Target, a galectin from Eutheria: MSPGEKLDPLPDNFILQPPVFHPIVPYVTTIFGGLHTGKMVMLQGVVPQNARRFQVDFQCGCSLEPRPDIAIHFNPRFHTIKPHVICNTLRGGHWQAEARWPGLALQRGASFLILFLFGNEAVKVSVNGQHFLHYTYRLPLSRVDTLGIFGDILVKAVGFLNINVSFSGTKACAAAASDVL

Starting antibody Fv, numbered sequentially along each chain: VH: EVQLVESGGALVQPGRSLRLSCAASGFTISSYEMHWVRQAPGKGLEWVSGIGYNSDNTGYADSVKGRFTISRDNAKNSLYLQVNSLRAEDTALYYCVKDAFELKGTILVYSGDDYWGQGTLVTVSS VL: DIVMTQFPLSLPVTPGEPASISCRSSQSFLYEFEDLDVDWYLQKPGQSPQLLIYLGSNRVSGVPDRFSGSGSGTDFTLKISRVEAEDVGVYYCMQDDDPPTFGQGTRLEIK

Predicted complex (target, then binder):
């Protein structure tokens, strides 16, 4: 290490979470350390040939009854006449106003890579390396501790990454991670 | 003010064809999913066909597949339904319907109510 | 295709009394925790249908607050807390999966 070069300390509370391979859907798991700005979730999988829809839920708990609040519901729909993605929030058992995006960037029978990057005010979602949508938080991100995956999806891998903006004293790593989306 | 005005309905014999038209005003149809819904006299509602904001996305009820073709002309702000090989069971009032969600940029936004025209009557009788 | 079944098909009501209309989906291909989005329409005599409730429970702007929608899974309900003469007509539930389908309708009449 050169004189005068400073290493940023690792955040005391950062927790690495190992990827999960080939989980069976429906899949529900804890997000280690919960969600916060700088977290990224990676979902790699295949859309079945006859898929109707699937959902990825970022939840406030994992109870079955009552159903947990869902801060971010990400719901691709493979309708013949109107393929689209719905995002919404479930609060106290009540769905809020839908946000919809036309098209899917996903295809029945095809492999995919979805990245969820959690920013200060919104999650940014990319599909197969291309920015697809952003969804402004309606519940505090800090309440989210659970990932749920349901529906017509075959999951190859789920990955969790904490984006460390103070990474080894080089700002380029944080900037490069932000630029991926 | 949003308006949808259907036309082209007529009394025809079985096996004949018609072209139904829907002229829209007060909004731009290219930003909306558009549909045809029919109602046989004294009966309930039946979805017939739909077309997305991307005109490549079309759908048909099983009862009309292969006989009916939906299309849109965004420059004329108009929706069409070509109805071929008409049968007695196709007798109905045909409504043009605007979806409630509007394409704004890259997202769909709830823009208010859907809207239904007054309908155009197709009667298929020998 | 998802079949939507309404009950009752005919609903005579005294003005000022509540009314309740049920709609049930056939649920052939829903996965766990999937909600079926259901819209409610009113067709007044001699008029085109008009949307009252979208996405299960959301009232369209200008619809009186005596109308409410609820339900999840396969069972959905439209309630009118106090029926008025202007509420007469045929009520339809509709699901917007692929393809869209309507219930057979509930005729609400004043008696």
């Amino acid at each position: 290490m050169s004189p005068g070069e400073k290493l940023d300390p690792l955040p005391d509370n950062f927790i690495l979470q190992p990827p999960v391979f080939h989980p069976i859907v429906p899949y529900v798991t804890t997000i280690f350390g919960g969600l916060h700005t700088g977290k990224m979730v990676m979902l790699q999988g295949v859309v079945p040939q006859n898929a109707r829809r699937f959902q990825v839920d970022f939840q406030c708990g994992c109870s079955l009854e009552p159903r947990p609040d869902i801060a971010i519901h990400f719901n691709p729909r493979f309708h013949t006449i109107k393929p689209h993605v719905i995002c919404n929030t479930l609060r106290g058992g009540h769905w809020q106003a839908e946000a919809r995006w036309p098209g899917l960037a996903l295809q029945r029978g095809a492999s995919f890579l979805i990245l969820f990057l959690f920013g200060n005010e919104a999650v940014k979602v990319s599909v197969n390396g291309q920015h697809f949508l952003h969804y402004t938080y309606r519940l505090p991100l800090s309440r989210v501790d659970t990932l749920g995956i349901f529906g017509d999806i075959l999951v190859k891998a789920v990955g969790f990454l904490n984006i460390n903006v103070s990474f080894s004293g080089t700002k380029a790593c944080a900037a490069a991670a932000s630029d991926v989306l | 003010e949003v308006q949808l005005v259907e036309s082209g309905g007529a009394l025809v014999q079985p096996g004949r064809s018609l072209r139904l038209s829907c002229a829209a005003s007060g909004f731009t149809i290219s930003s909306y999913e558009m549909h045809w819904v029919r109602q046989a006299p004294g009966k309930g509602l039946e979805w017939v066909s739909g077309i997305g904001y991307n005109s490549d996305n079309t759908g048909y009820a099983d009862s009309v597949k292969g006989r009916f073709t939906i299309s849109r002309d965004n420059a004329k702000n108009s929706l069409y339904l070509q109805v071929n090989s008409l049968r007695a069971e196709d007798t109905a009032l045909y409504y043009c319907v605007k979806d409630a969600f509007e394409l704004k940029g890259t997202i769909l936004v709830y823009s208010g109510d859907d809207y239904w025209g007054q309908g155009t009557l197709v009667t298929v009788s020998s | 295709d998802i079949v939507m079944t309404q009950f009752p098909l005919s609903l005579p009501v005294t003005p000022g009394e509540p009314a309740s209309i049920s709609c049930r989906s056939s649920q052939s291909f829903l996965y766990e925790f999937e909600d079926l989005d259901v819209d409610w329409y009113l067709q007044k005599p001699g008029q085109s249908p008009q949307l009252l409730i979208y996405l299960g429970s959301n009232r369209v702007s200008g619809v009186p607050d005596r109308f409410s929608g609820s339900g999840s899974g396969t069972d959905f309900t439209l309630k009118i807390s106090r029926v008025e003469a202007e509420d007469v007509g045929v009520y339809y539930c509709m699901q917007d999966d692929d393809p869209p389908t309507f219930g057979q309708g509930t005729r609400l009449e004043i008696k």

All structures and binding effects described here were predicted by computation, and none was measured in a laboratory.

## Variant 1

Changing heavy-chain leucine 103 to phenylalanine and leucine 108 to alanine, both in CDR-H3, left predicted affinity on par with the starting design, which remained the incumbent. Phe103 packed against target Pro102, as leucine had. Ala108 kept the backbone hydrogen bond to target Arg100 but lost the packing against Arg100 and Pro102. New contacts, including a salt bridge from heavy-chain Asp99 to target Arg100, may have compensated.

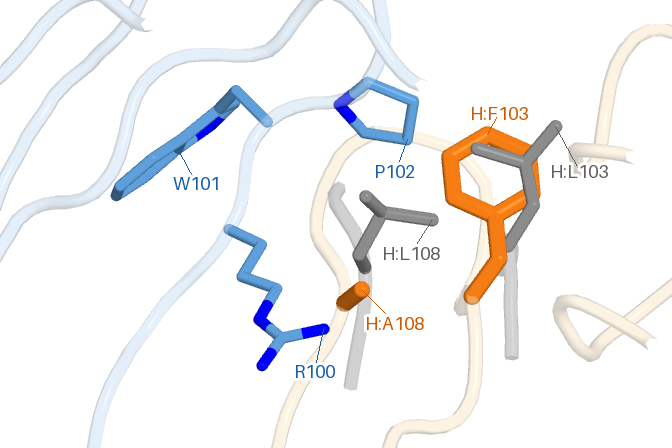
Heavy-chain leucine 103 to phenylalanine and leucine 108 to alanine, with old side chains gray, new ones orange, and target Arg100, Trp101 and Pro102 blue. In every panel, a dashed line is a polar contact in that particular model; the text goes by what most predictions agree on, which may be fewer bonds.

## Variant 2

Heavy-chain asparagine 57 to phenylalanine, light-chain phenylalanine 33 to glutamate and light-chain aspartate 35 to tyrosine were combined, and modelled binding was judged far worse. No reliable complex emerged. In the incumbent, Asn57 touched target Ile81, Phe33 lay against target Leu64, Arg67 and Phe150, and Asp35 paired with Arg67. Removing both a hydrophobic ring and a salt bridge from CDR-L1 was plausibly costly, though no substitution was isolated.

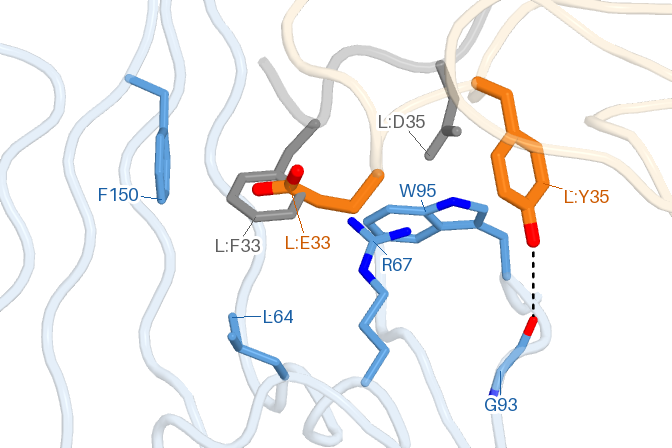
Light-chain phenylalanine 33 to glutamate and aspartate 35 to tyrosine, with target Leu64, Arg67, Trp95 and Phe150.

## Variant 3

With heavy-chain glycine 59 to glutamate, light-chain phenylalanine 33 to glutamate and light-chain aspartate 98 to serine, binding was expected to be far weaker. Again the antibody could not be placed with confidence. Gly59 had only grazed target Ile81, whereas Asp98 in CDR-L3 had hydrogen-bonded to target Thr80. The recurring glutamate at 33 put a charge beside largely hydrophobic partners, making it one suspect.

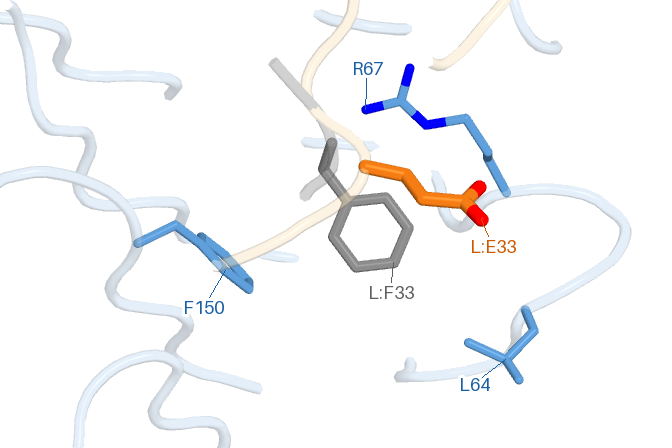
Light-chain phenylalanine 33 to glutamate, with target Leu64, Arg67 and Phe150.

## Variant 4

A variant carrying heavy-chain phenylalanine 101 to tryptophan, heavy-chain leucine 108 to isoleucine and light-chain aspartate 97 to glutamate performed better in the prediction and became the incumbent. Heavy-chain Trp101 still rested on target Arg100. Ile108 kept leucine's contacts and also reached target Trp101, while Glu97 moved its salt bridge from target Arg52 to Arg53. Elsewhere, light-chain Asp96 gained a backbone hydrogen bond to target His79, and heavy-chain Tyr53 slipped off target Pro102. Fuller CDR-H3 packing may have helped, but the credit could not be divided.

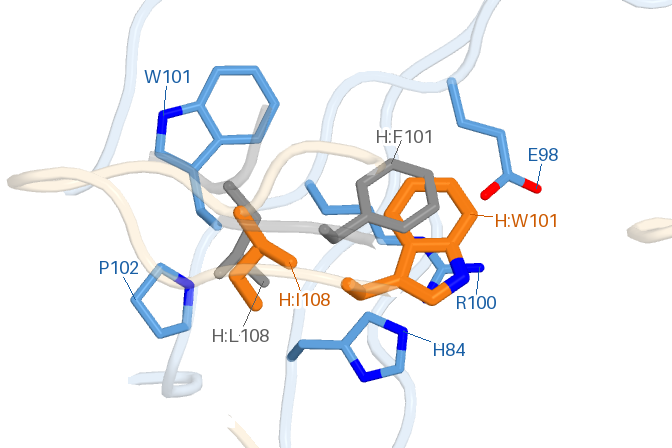
Heavy-chain phenylalanine 101 to tryptophan and leucine 108 to isoleucine, with target Arg100, Trp101 and Pro102.

## Variant 5

Heavy-chain asparagine 57 to tryptophan with threonine 106 to phenylalanine was predicted to weaken binding relative to the incumbent. In CDR-H2, Trp57 extended its packing from target Ile81 to Lys82, while Phe106, like threonine, scarcely met the target. Heavy-chain Glu33 stopped packing on Lys82, and light-chain Asp96 lost its bond to His79. The large indole may have displaced useful neighbours.

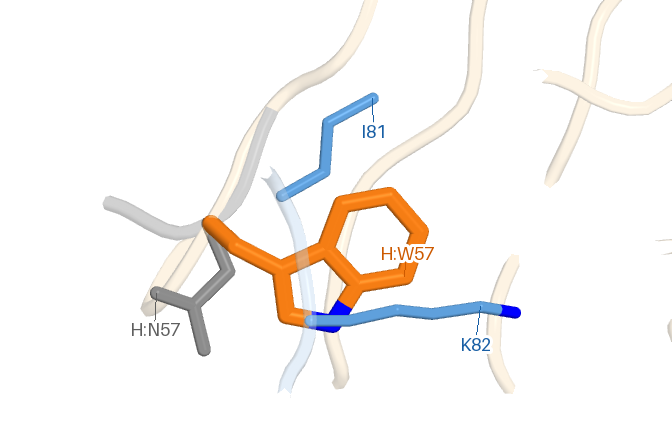
Heavy-chain asparagine 57 to tryptophan beside target Ile81 and Lys82, with the old binder overlaid on the new pose.

## Variant 6

In silico, light-chain aspartate 98 to glycine alone caused a steep decline in affinity. Aspartate had packed against target His79 and Thr80 and hydrogen-bonded to both the backbone and side chain of Thr80. Glycine offered only a backbone bond to His79. New CDR-L1 contacts apparently could not replace that hold on the target loop.

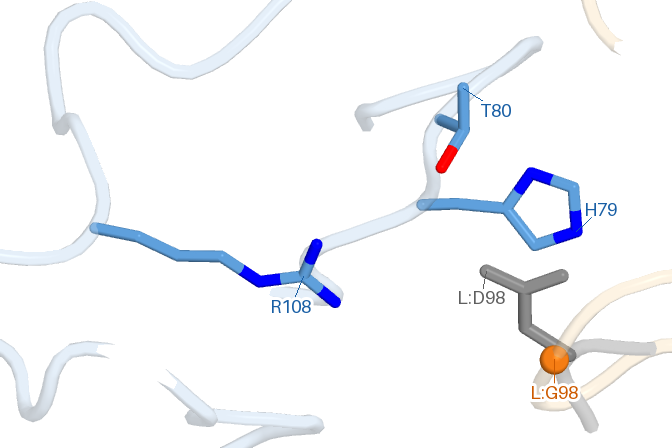
Light-chain aspartate 98 to glycine, with target His79, Thr80 and Arg108.

## Variant 7

Heavy-chain isoleucine 108 to leucine, light-chain leucine 55 to tyrosine and light-chain aspartate 96 to glycine were assessed together, and computed binding was worse. Leu108 preserved isoleucine's contacts, and Tyr55 in CDR-L2 added a hydrogen bond to target Arg100. Gly96, however, gave up the salt bridge to target Lys82 and the backbone bond to His79, the likeliest source of the loss.

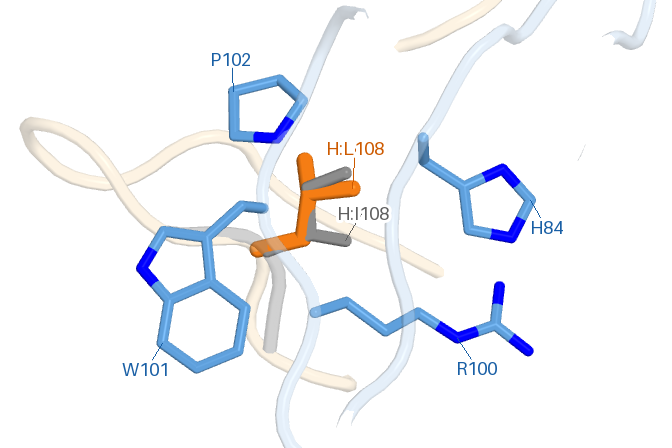
Heavy-chain isoleucine 108 to leucine, with target Arg100, Trp101 and Pro102.

## Variant 8

The heavy-chain glycine 50 to tyrosine variant was expected to bind far more weakly. Where glycine in CDR-H2 had just brushed target Ile81, tyrosine bonded to its backbone and packed against Ile81 and Lys82. Yet heavy-chain Glu33 lost its packing on Lys82, and light-chain Asp96 its bond to His79. The ring probably took space that this target loop needed.

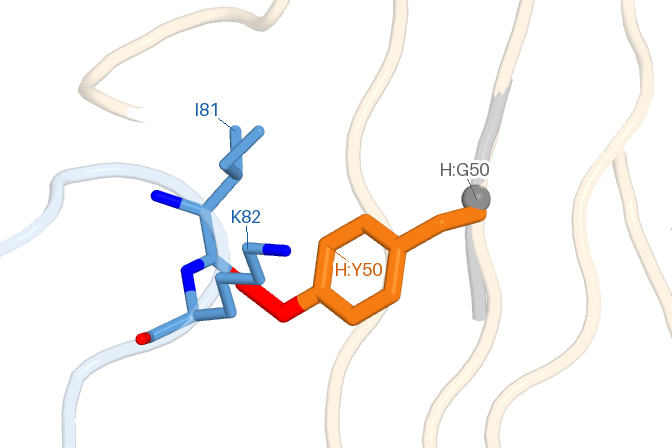
Heavy-chain glycine 50 to tyrosine beside target Ile81 and Lys82, with the old binder overlaid on the new pose.

## Variant 9

Heavy-chain glycine 50 to leucine performed worse than the incumbent in the model. Leucine packed on target Ile81, a reasonable hydrophobic match, but the bond between light-chain Asp96 and target His79 disappeared again. The penalty was smaller than with tyrosine, consistent with crowding that grew with side-chain size.

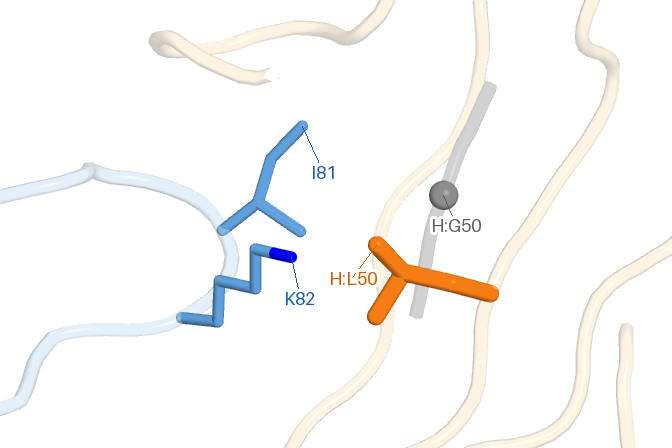
Heavy-chain glycine 50 to leucine, with target Ile81 and Lys82.

## Variant 10

Heavy-chain isoleucine 108 to valine, light-chain phenylalanine 33 to glutamine and light-chain aspartate 98 to serine were predicted to make the antibody a far weaker binder. No dependable pose was found. The substitutions shortened the side chain against target Arg100 to Pro102, removed the ring on target Phe150 and deleted the carboxylate at target Thr80. Given variant 6, losing Asp98 might have sufficed.

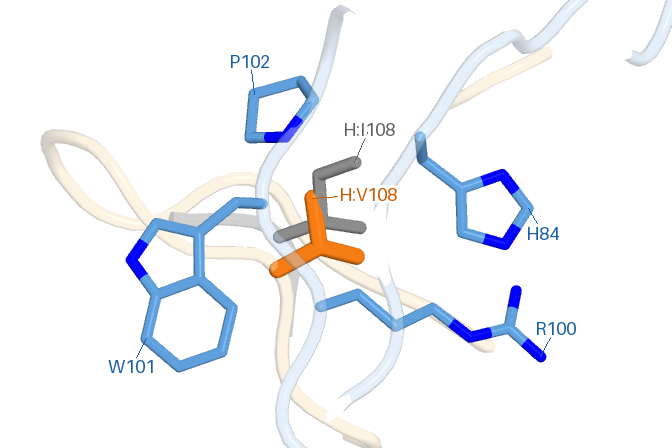
Heavy-chain isoleucine 108 to valine, with target Arg100, Trp101 and Pro102.

## Variant 11

With light-chain aspartate 96 to glutamate, computed affinity declined. The backbone bond to target His79 survived, but the longer side chain paired with target Arg100 instead of Lys82. Glycine here had also lost Lys82, suggesting that this particular pairing mattered more than charge alone.

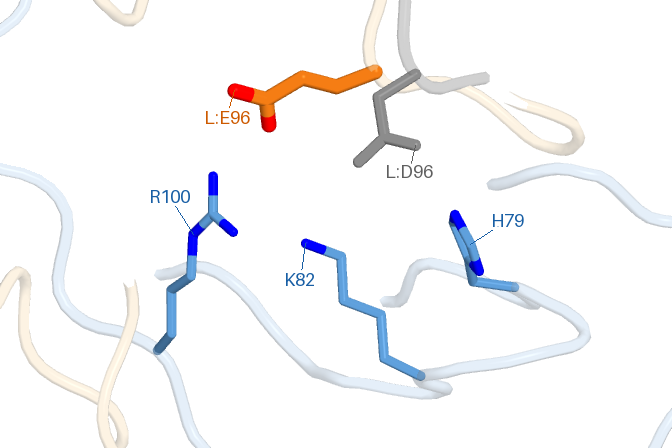
Light-chain aspartate 96 to glutamate, with target His79, Lys82 and Arg100.

## Variant 12

Heavy-chain isoleucine 107 to valine with light-chain aspartate 98 to isoleucine was judged far worse in modelled binding. Val107 still packed on target Trp101. Ile98 touched target His79, but its nonpolar side chain could not hydrogen-bond to Thr80, which probably explained the drop.

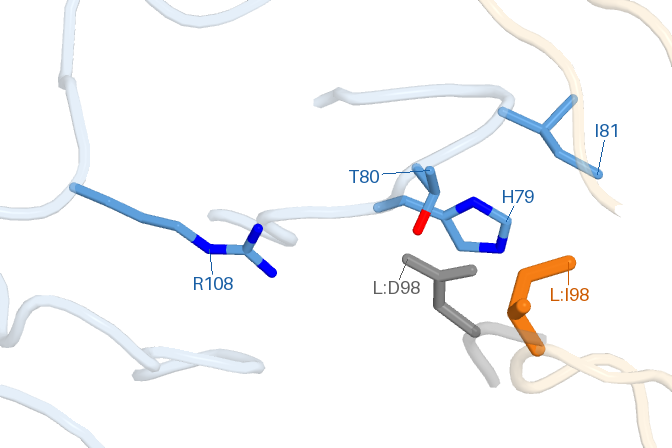
Light-chain aspartate 98 to isoleucine, with target His79, Thr80 and Ile81.

## Variant 13

The heavy-chain tyrosine 53 to tryptophan variant was expected to bind better and became the incumbent. Tyrosine at this CDR-H2 position had no stable target contact, whereas the broader indole packed against target Lys82 and Pro102. Light-chain Phe33 also regained a backbone bond to target Arg67. Here, added bulk seemed to fill available space without displacing neighbours.

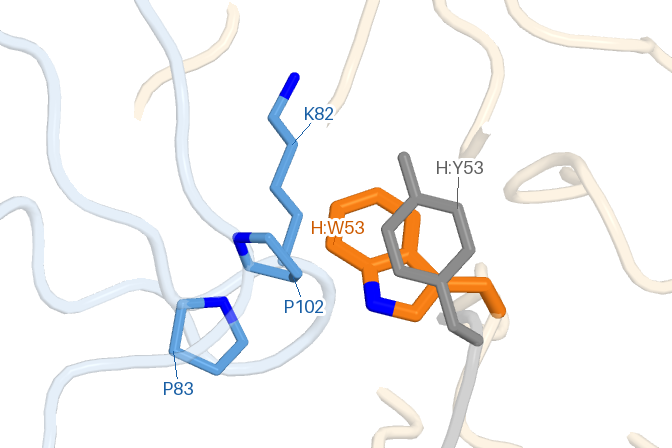
Heavy-chain tyrosine 53 to tryptophan, with target Lys82, Pro83 and Pro102.

## Variant 14

Light-chain aspartate 98 to glycine, repeated on the new incumbent, again performed far worse in the prediction. The hydrogen bonds to target Thr80 gave way to a backbone bond to His79. Heavy-chain Trp53 evidently did not relieve the dependence on Asp98.

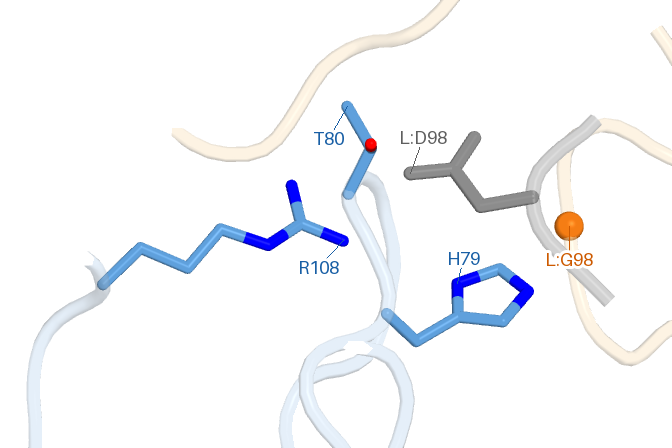
Light-chain aspartate 98 to glycine, with target His79, Thr80 and Arg108.

## Variant 15

Heavy-chain threonine 106 to aspartate with light-chain glutamate 32 to glycine was predicted to strengthen binding, and this variant became the incumbent. Asp106 stayed at the margin of target Trp101 and Pro102. Gly32 gave up glutamate's backbone bond to target Gln55 and its packing on Phe150, and light-chain Phe33 also left Phe150. The contacts did not explain the gain. Glycine may have let CDR-L1 settle differently, but neither substitution was tested alone.

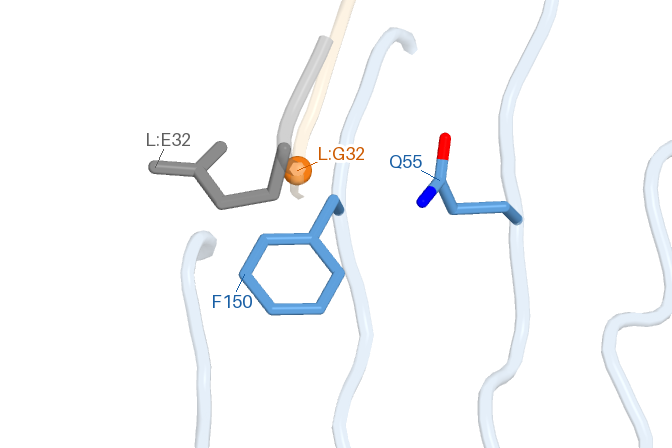
Light-chain glutamate 32 to glycine, with target Gln55 and Phe150.

## The resulting design

Variant 15 was the best overall, with a confidently modelled interface and predicted binding far better than the start. It carried heavy-chain Trp53, Trp101, Asp106 and Ile108, and light-chain Gly32 and Glu97.

Final sequence: VH: EVQLVESGGALVQPGRSLRLSCAASGFTISSYEMHWVRQAPGKGLEWVSGIGWNSDNTGYADSVKGRFTISRDNAKNSLYLQVNSLRAEDTALYYCVKDAWELKGDIIVYSGDDYWGQGTLVTVSS VL: DIVMTQFPLSLPVTPGEPASISCRSSQSFLYGFEDLDVDWYLQKPGQSPQLLIYLGSNRVSGVPDRFSGSGSGTDFTLKISRVEAEDVGVYYCMQDEDPPTFGQGTRLEIK

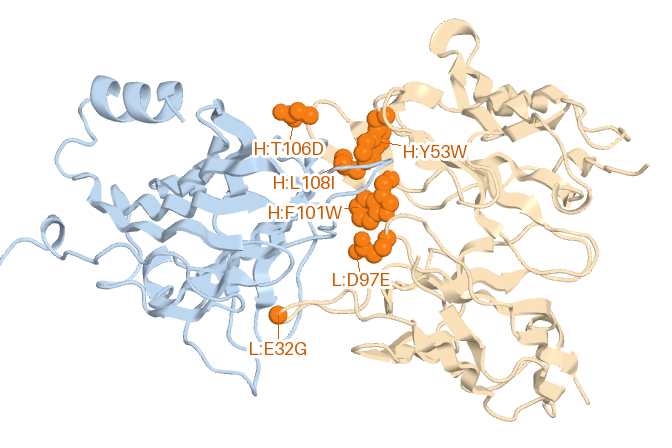
The final complex, with the target pale blue, the antibody pale orange and side chains differing from the start as orange spheres.

## What the predictions favored

At the target loop from His79 to Lys82, the predictions favored precisely placed acids. Light-chain Asp98 held Thr80, and every variant replacing it fared far worse. Light-chain Asp96 and heavy-chain Glu33 paired with Lys82, and even glutamate was a poor replacement at 96.

Target Arg100 to Pro102 suited hydrophobic packing from heavy-chain Trp101, Leu103 and Ile108, with a backbone hydrogen bond from 108. Tryptophan at heavy-chain 53, spanning Lys82 and Pro102, was the only improvement isolated to one substitution.

Target Arg53, Arg67 and Arg77 were met by acidic light-chain residues at 34, 35, 37 and 97. Light-chain Phe33 covered target Leu64, Pro68 and Ile70. Polar replacements there fared badly, though always alongside other substitutions.

The predictions disfavored bulk near target Ile81, clearly at heavy-chain Gly50 and possibly at Asn57. Extra contacts there came at the expense of existing ones around His79 and Lys82.